The target is a SnoaL-like domain protein from Thermaceae, and the sequence used may be one domain of it. The site combines proline-containing loops with a charged stretch of strand and loop, rich in arginine and acidic residues.

Target sequence: MTRARYEAYIRRFNAQDLSVFEEFLWPEVRVLNGTLELLGREAMQAHYARIWRTFRETLEIERWVGDGEGVAVQMRAHFEALRDDPASPFGPVAAGERFEFEGLVLYRVQDGRFTEIRVAYNRFTHTDREGRKRELGIPH

The binder is a nanobody (VHH) that starts as: DVQLQESGGGLVQAGGSLRLSCAASGSISSMLNVGWWRQAPGKEREFVARIWNDGSTSLADSVKGRFTISIDSAENTLALQMNRLKPEDTAVYYCFAVGGGQYWGQGTQVTVSS

All effects on binding described here come from structure prediction, so neither the structures nor the outcomes are measured. Numbering is sequential along each chain and follows no antibody scheme.

In the starting model, the nanobody's framework and CDR3 cover the target loops around Pro86 and Pro92, while CDR2 reaches target Glu97 and runs along the stretch from His126 to Arg134. Each step is made on, and compared with, the working design, meaning the best one so far.

Step 1 is Met31Phe in CDR1, and predicted binding is essentially unchanged. Neither methionine nor phenylalanine keeps a steady contact with the target, so the ring apparently has nothing to add. The working design keeps Met31.

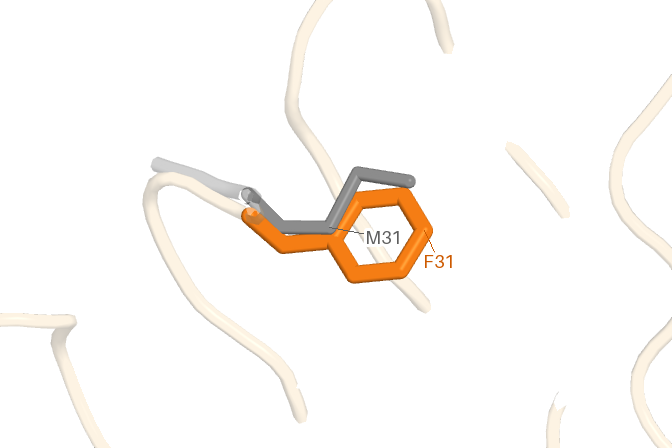
Met31Phe, with the old side chain gray and the new one orange; target residues, blue in close-ups, are too distant to be drawn here. These views use one predicted model apiece and draw its polar contacts as dashes; the discussion ignores those that don't recur across predictions.

Step 2, Leu59Pro in CDR2, is expected to enhance affinity. Both residues make the same backbone hydrogen bond to target Arg129, so the contacts do not explain the gain. Proline restricts backbone motion and may hold this segment in a shape suited to binding. Pro59 enters the working design.

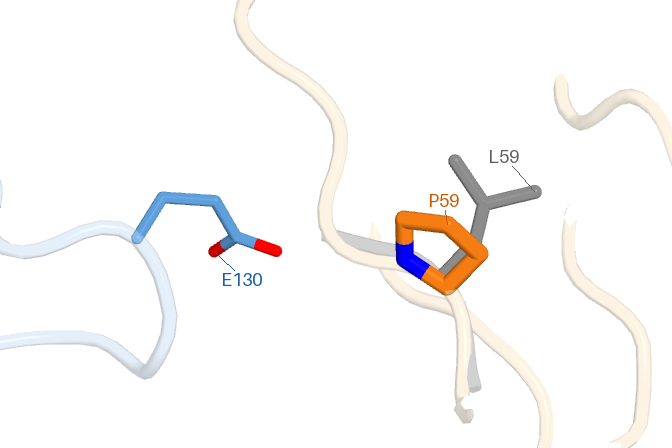
Leu59Pro, shown with target Glu130.

Step 3 makes Gln102Thr in CDR3 and is computed to be neutral. Threonine rests against target Pro92 as glutamine does, which suggests that this contact does not need the longer side chain or its amide. Gln102 stays.

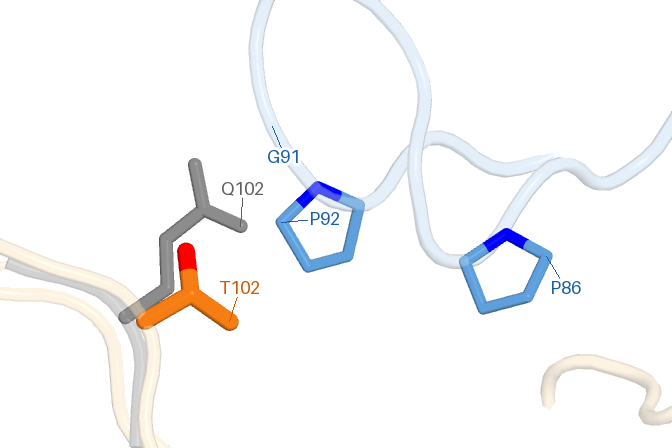
Gln102Thr beside target Pro86, Gly91 and Pro92.

With Arg50Ile + Ser56Trp + Ser58Lys + Pro59Tyr in step 4, the modelled interface deteriorates sharply. The original CDR2 residues engage target Pro92, Glu97, Arg129, Glu130 and Arg132. The variant docks differently, with Ile50 on target Ala46, Trp56 on target Arg53, Lys58 on target Leu18, and Tyr59 without a steady partner. Losing several polar links probably undoes the original arrangement, but no single substitution can be blamed. All are dropped.

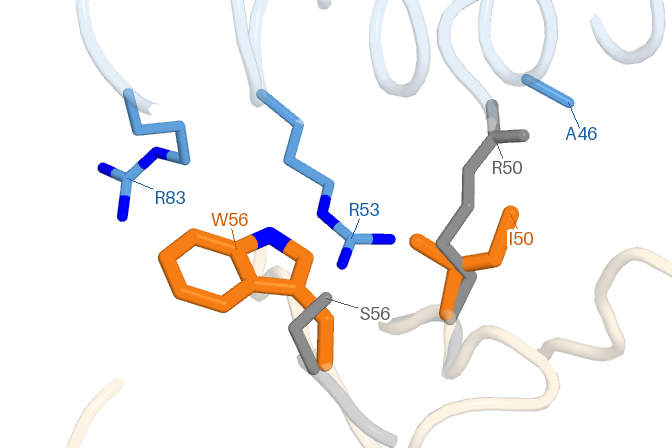
Arg50Ile and Ser56Trp with target Ala46, Arg53 and Arg83.

Step 5, Ser58Glu in CDR2, is computed to be strongly unfavorable. Serine hydrogen bonds to target Glu130. Glutamate instead lies against target Asp128 and Arg129 and bonds to the latter's backbone, bringing its negative charge close to that of Asp128. Binder Gln102 gains contact with target Gly91, while binder Arg50 loses its bond to the target Pro92 backbone. Repulsion and the lost bonds plausibly outweigh the additions, and Ser58 is retained.

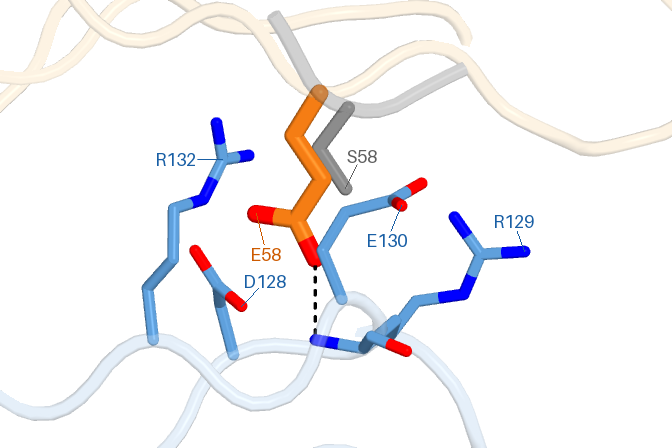
Ser58Glu among target Asp128, Arg129, Glu130 and Arg132.

Step 6 tries the shorter acid, Ser58Asp, and this variant is predicted to bind much worse. Asp58 forms a salt bridge with target Arg129, and binder Lys64 gains one with target Glu130. However, the new carboxylate also sits near target Asp128, the serine's hydrogen bond is gone, and binder Arg50 again releases the target backbone. Extra salt bridges seem unable to compensate, so the substitution is discarded.

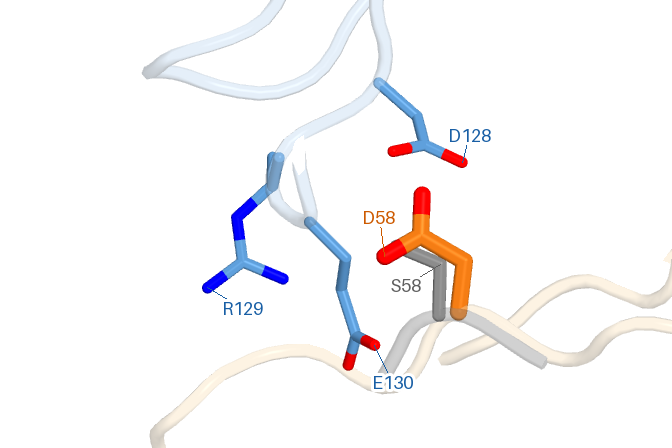
Ser58Asp next to target Asp128, Arg129 and Glu130.

Step 7 combines Trp52Asp + Ser58Met + Pro59Glu + Val98Ile and is expected to reduce affinity greatly. The variant cannot be placed reliably, so its contacts are unknown. It gives up the ring that lies on target His126 and Arg134 and the hydroxyl that bonds to target Glu130, and it alters the residues meeting target Arg129 and Pro92. Any of these changes could contribute, and none is kept.

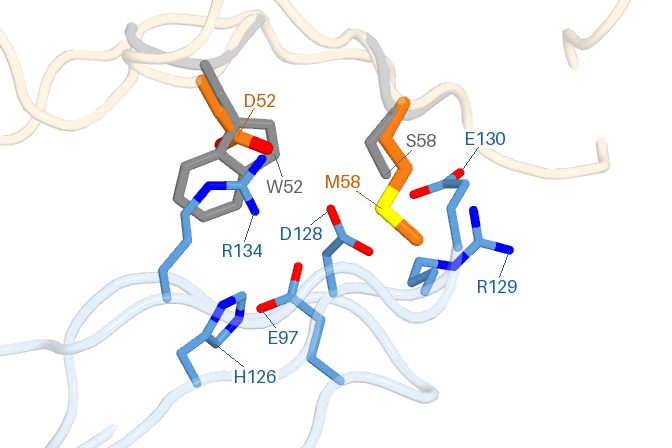
Trp52Asp and Ser58Met with target residues including His126, Asp128, Glu130 and Arg134.

In step 8, Ser58His makes the modelled interface deteriorate markedly. Histidine trades the bond to target Glu130 for hydrogen bonds to target Asp128 and Arg134 and packing against Asp128, while binder Leu32 gains contact with target Leu136. These contacts do not readily explain the loss. Since histidine is not acidic, repulsion cannot be the whole story at position 58; small size or the Glu130 bond may matter more. Serine stays.

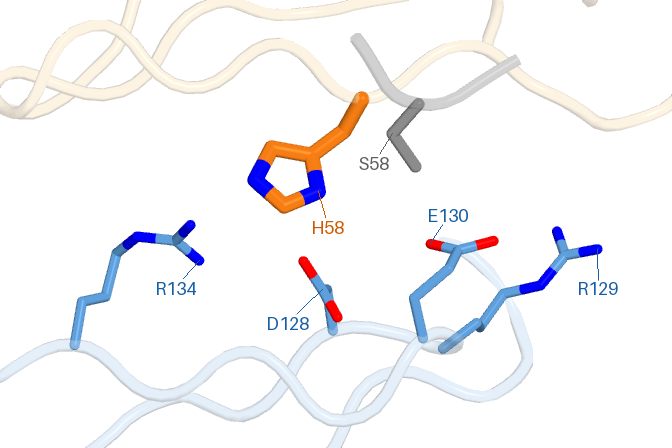
Ser58His with target Asp128, Arg129, Glu130 and Arg134.

Step 9, Asp54Tyr in CDR2, gives a variant predicted to bind far worse. Aspartate forms a salt bridge with target Arg134, whereas the tyrosine variant has no dependable binding geometry. A neutral ring cannot reproduce the charge pairing, which is a likely cause. Asp54 is kept.

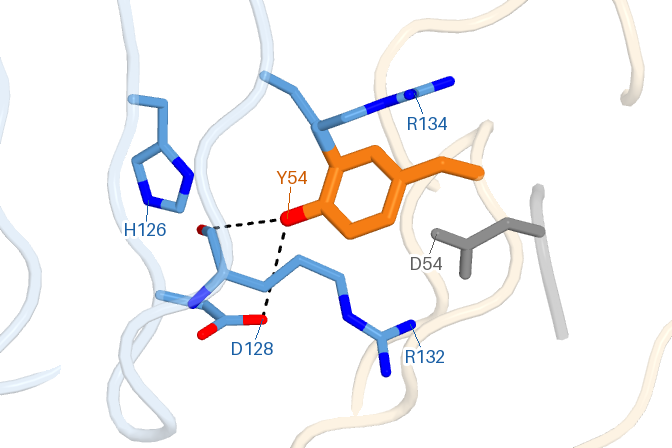
Asp54Tyr near target His126, Asp128, Arg132 and Arg134.

Step 10 makes Trp52Ile, which is computed to be highly unfavorable. Tryptophan lies against target His126 and Arg134, both of which have flat groups that pair well with an aromatic face. With isoleucine, the position of the nanobody becomes uncertain. Hydrophobicity alone appears insufficient here, and the substitution is rejected.

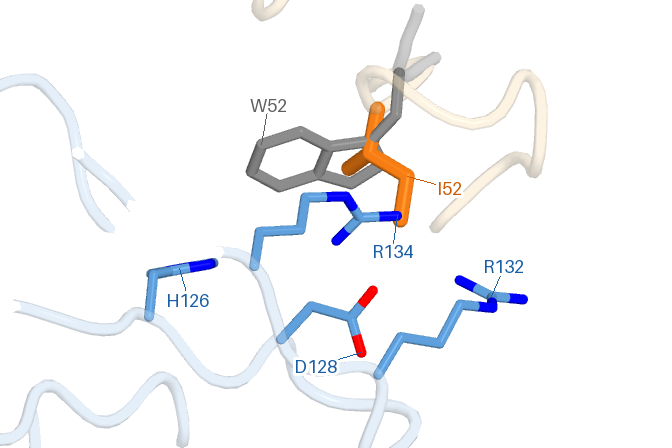
Trp52Ile with target His126, Asp128, Arg132 and Arg134.

Asp54Trp, in step 11, is expected to reduce affinity severely. As with tyrosine, the charge that pairs with target Arg134 is removed and no reliable complex emerges. Aromatic rings can stack on arginine, but these two results suggest that this position needs a negative charge, a small side chain or both. The working design is unchanged.

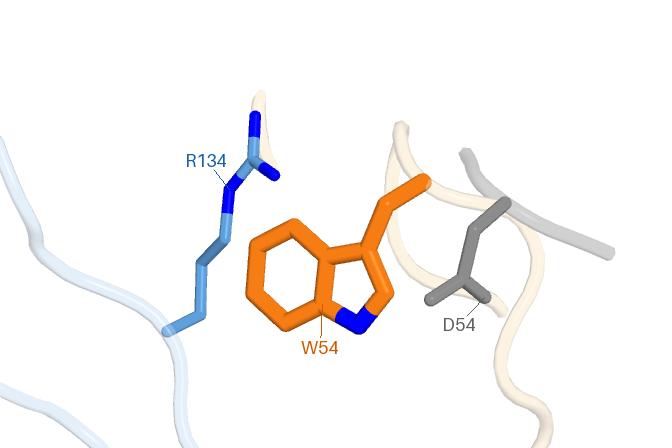
Asp54Trp beside target Arg134.

Step 12 is Arg50Leu in CDR2, and the variant is predicted to bind much worse. Arginine makes both a hydrogen bond to the target Pro92 backbone and a salt bridge with target Glu97. Leucine's shorter, nonpolar side chain can do neither, which probably explains why the model finds no convincing placement. Arg50 remains.

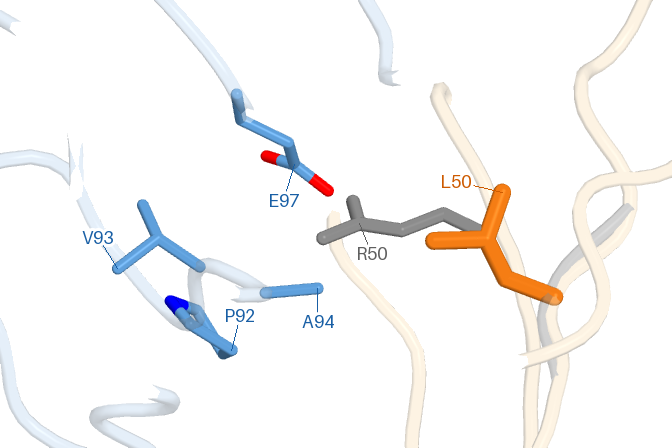
Arg50Leu with target Pro92, Val93, Ala94 and Glu97.

Step 13 brings Leu32Arg + Trp52Tyr + Gly100Pro + Gln102Thr, and the modelled interface improves. Tyr52 preserves the aromatic packing on target His126 and Arg134 and also reaches target Asp128. In CDR1, Arg32 only grazes target Leu136, as leucine does. In CDR3, position 100 has no steady contact before or after, and Thr102 maintains the contact with target Pro92.

Tyrosine may fit its polar surroundings better, and proline may stiffen CDR3, but neither effect is isolated. Only Gln102Thr has been tried alone, with no clear effect. All four substitutions pass into the working design.

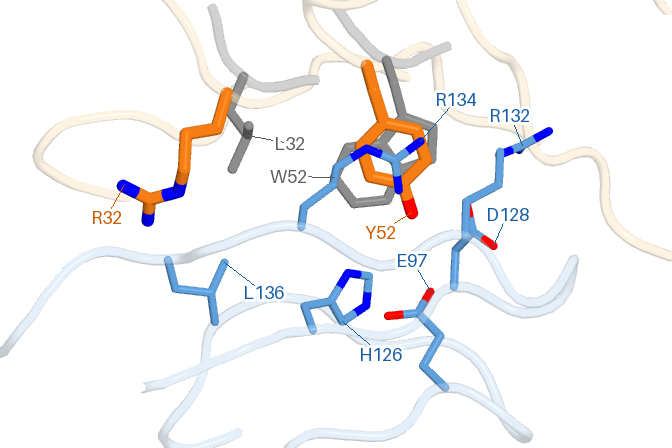
Trp52Tyr and Leu32Arg with target residues including His126, Asp128, Arg134 and Leu136.

Step 14, Ser58Ile, is computed to be very unfavorable. Isoleucine adds branched bulk and has no hydroxyl to offer target Glu130, and the resulting complex is too uncertain to interpret. Two acids, histidine and now a hydrophobic residue all fare badly here, consistent with a need for a small hydrogen bond donor. Ser58 stays.

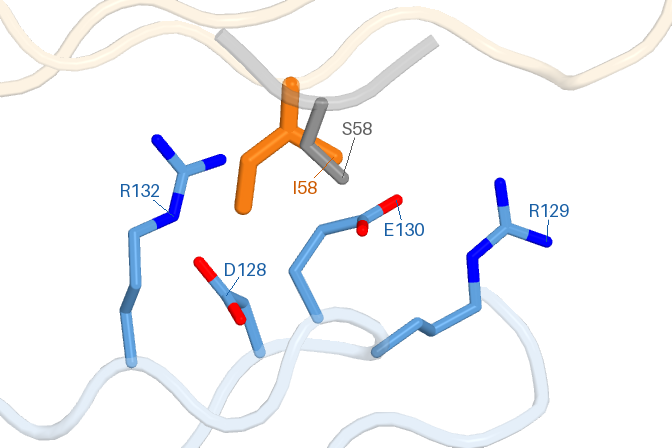
Ser58Ile among target Asp128, Arg129, Glu130 and Arg132.

Step 15 applies Tyr52Pro + Ser56Gly + Phe96Tyr + Val98Arg and is expected to reduce affinity substantially. In the working design, Tyr52 and Ser56 together engage target His126, Asp128, Arg132 and Arg134, while Phe96 and Val98 touch target Pro92. The variant has no trustworthy placement. Stripping the CDR2 side chains or putting a charge beside the target proline could each be costly, but their effects cannot be separated. The set is discarded.

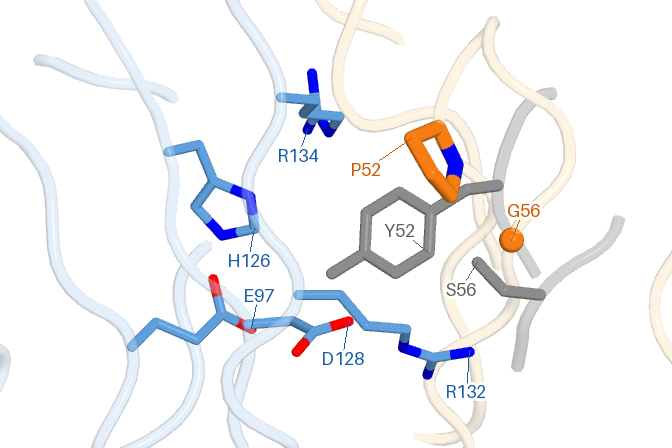
Tyr52Pro and Ser56Gly with target Glu97, His126, Asp128, Arg132 and Arg134.

With Phe96Val in CDR3, step 16 yields a design predicted to bind better. Phenylalanine sits against target Pro92, whereas valine hardly reaches it, so direct contact does not account for the gain. Binder Trp37, Val98, Thr102 and Trp104 also meet that proline, and a smaller neighbor may let them settle more comfortably. Val96 is carried forward.

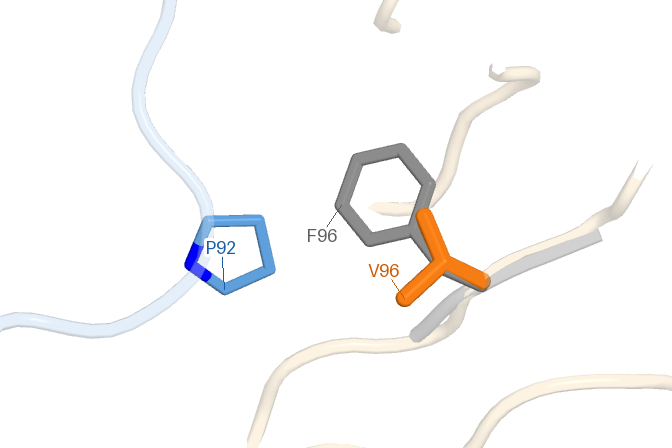
Phe96Val beside target Pro92.

In step 17, Arg32Val + Tyr52Thr + Asp54Gln + Thr102Gly causes the modelled interface to deteriorate greatly. Beforehand, Arg32 rests on target Leu136, Thr102 meets target Pro92, and Tyr52 and Asp54 both engage target Arg134. Afterwards, no binding mode can be assigned with confidence. Removing both the ring and the acid echoes the single substitutions at 52 and 54, although the other two may contribute. None is adopted.

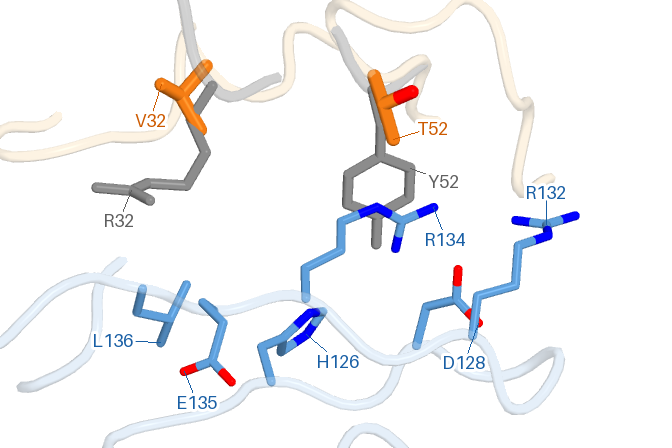
Tyr52Thr and Arg32Val with target residues including His126, Asp128, Arg134 and Leu136.

The best design overall is the one from step 16. It carries Leu32Arg + Trp52Tyr + Leu59Pro + Phe96Val + Gly100Pro + Gln102Thr, has a confidently modelled interface, and is predicted to bind far better than the starting nanobody.

Final sequence: DVQLQESGGGLVQAGGSLRLSCAASGSISSMRNVGWWRQAPGKEREFVARIYNDGSTSPADSVKGRFTISIDSAENTLALQMNRLKPEDTAVYYCVAVGPGTYWGQGTQVTVSS

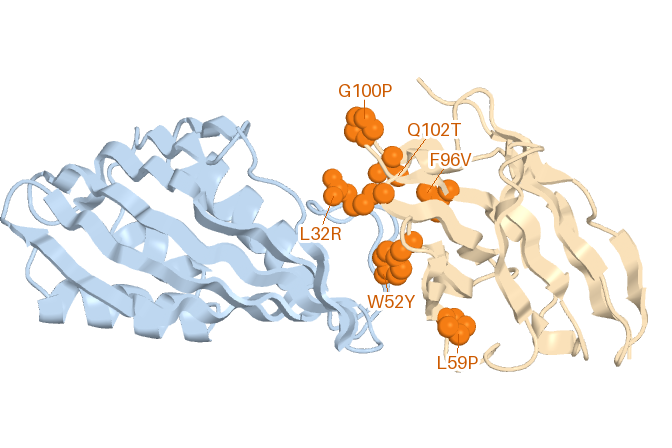
The whole final complex, with the target pale blue, the binder pale orange and the side chains that differ from the start as orange spheres.

Against this target, the predictions favor a CDR2 that closely matches the charged surface. That means Arg50 for target Glu97 and the Pro92 backbone, an aromatic residue at 52 for target His126 and Arg134, Asp54 for the same arginine, and the small Ser58 for target Glu130. Binder Ser56, the Thr57 and Pro59 backbones and framework Asp61 extend the polar network to target Arg134, Arg132 and Arg129. Proline is preferred over leucine at 59.

The target loops around Pro86 and Pro92 are covered by binder Trp37, Arg45, Phe47 and Trp104, none of which is varied here, together with Val98 and either glutamine or threonine at 102. Valine is favored over phenylalanine at binder position 96. The predictions argue against acids or bulkier residues at 58, large aromatics at 54, a nonaromatic residue at 52 and an aliphatic one at 50. At position 58, even new salt bridges or hydrogen bonds are not expected to make up for losing the serine.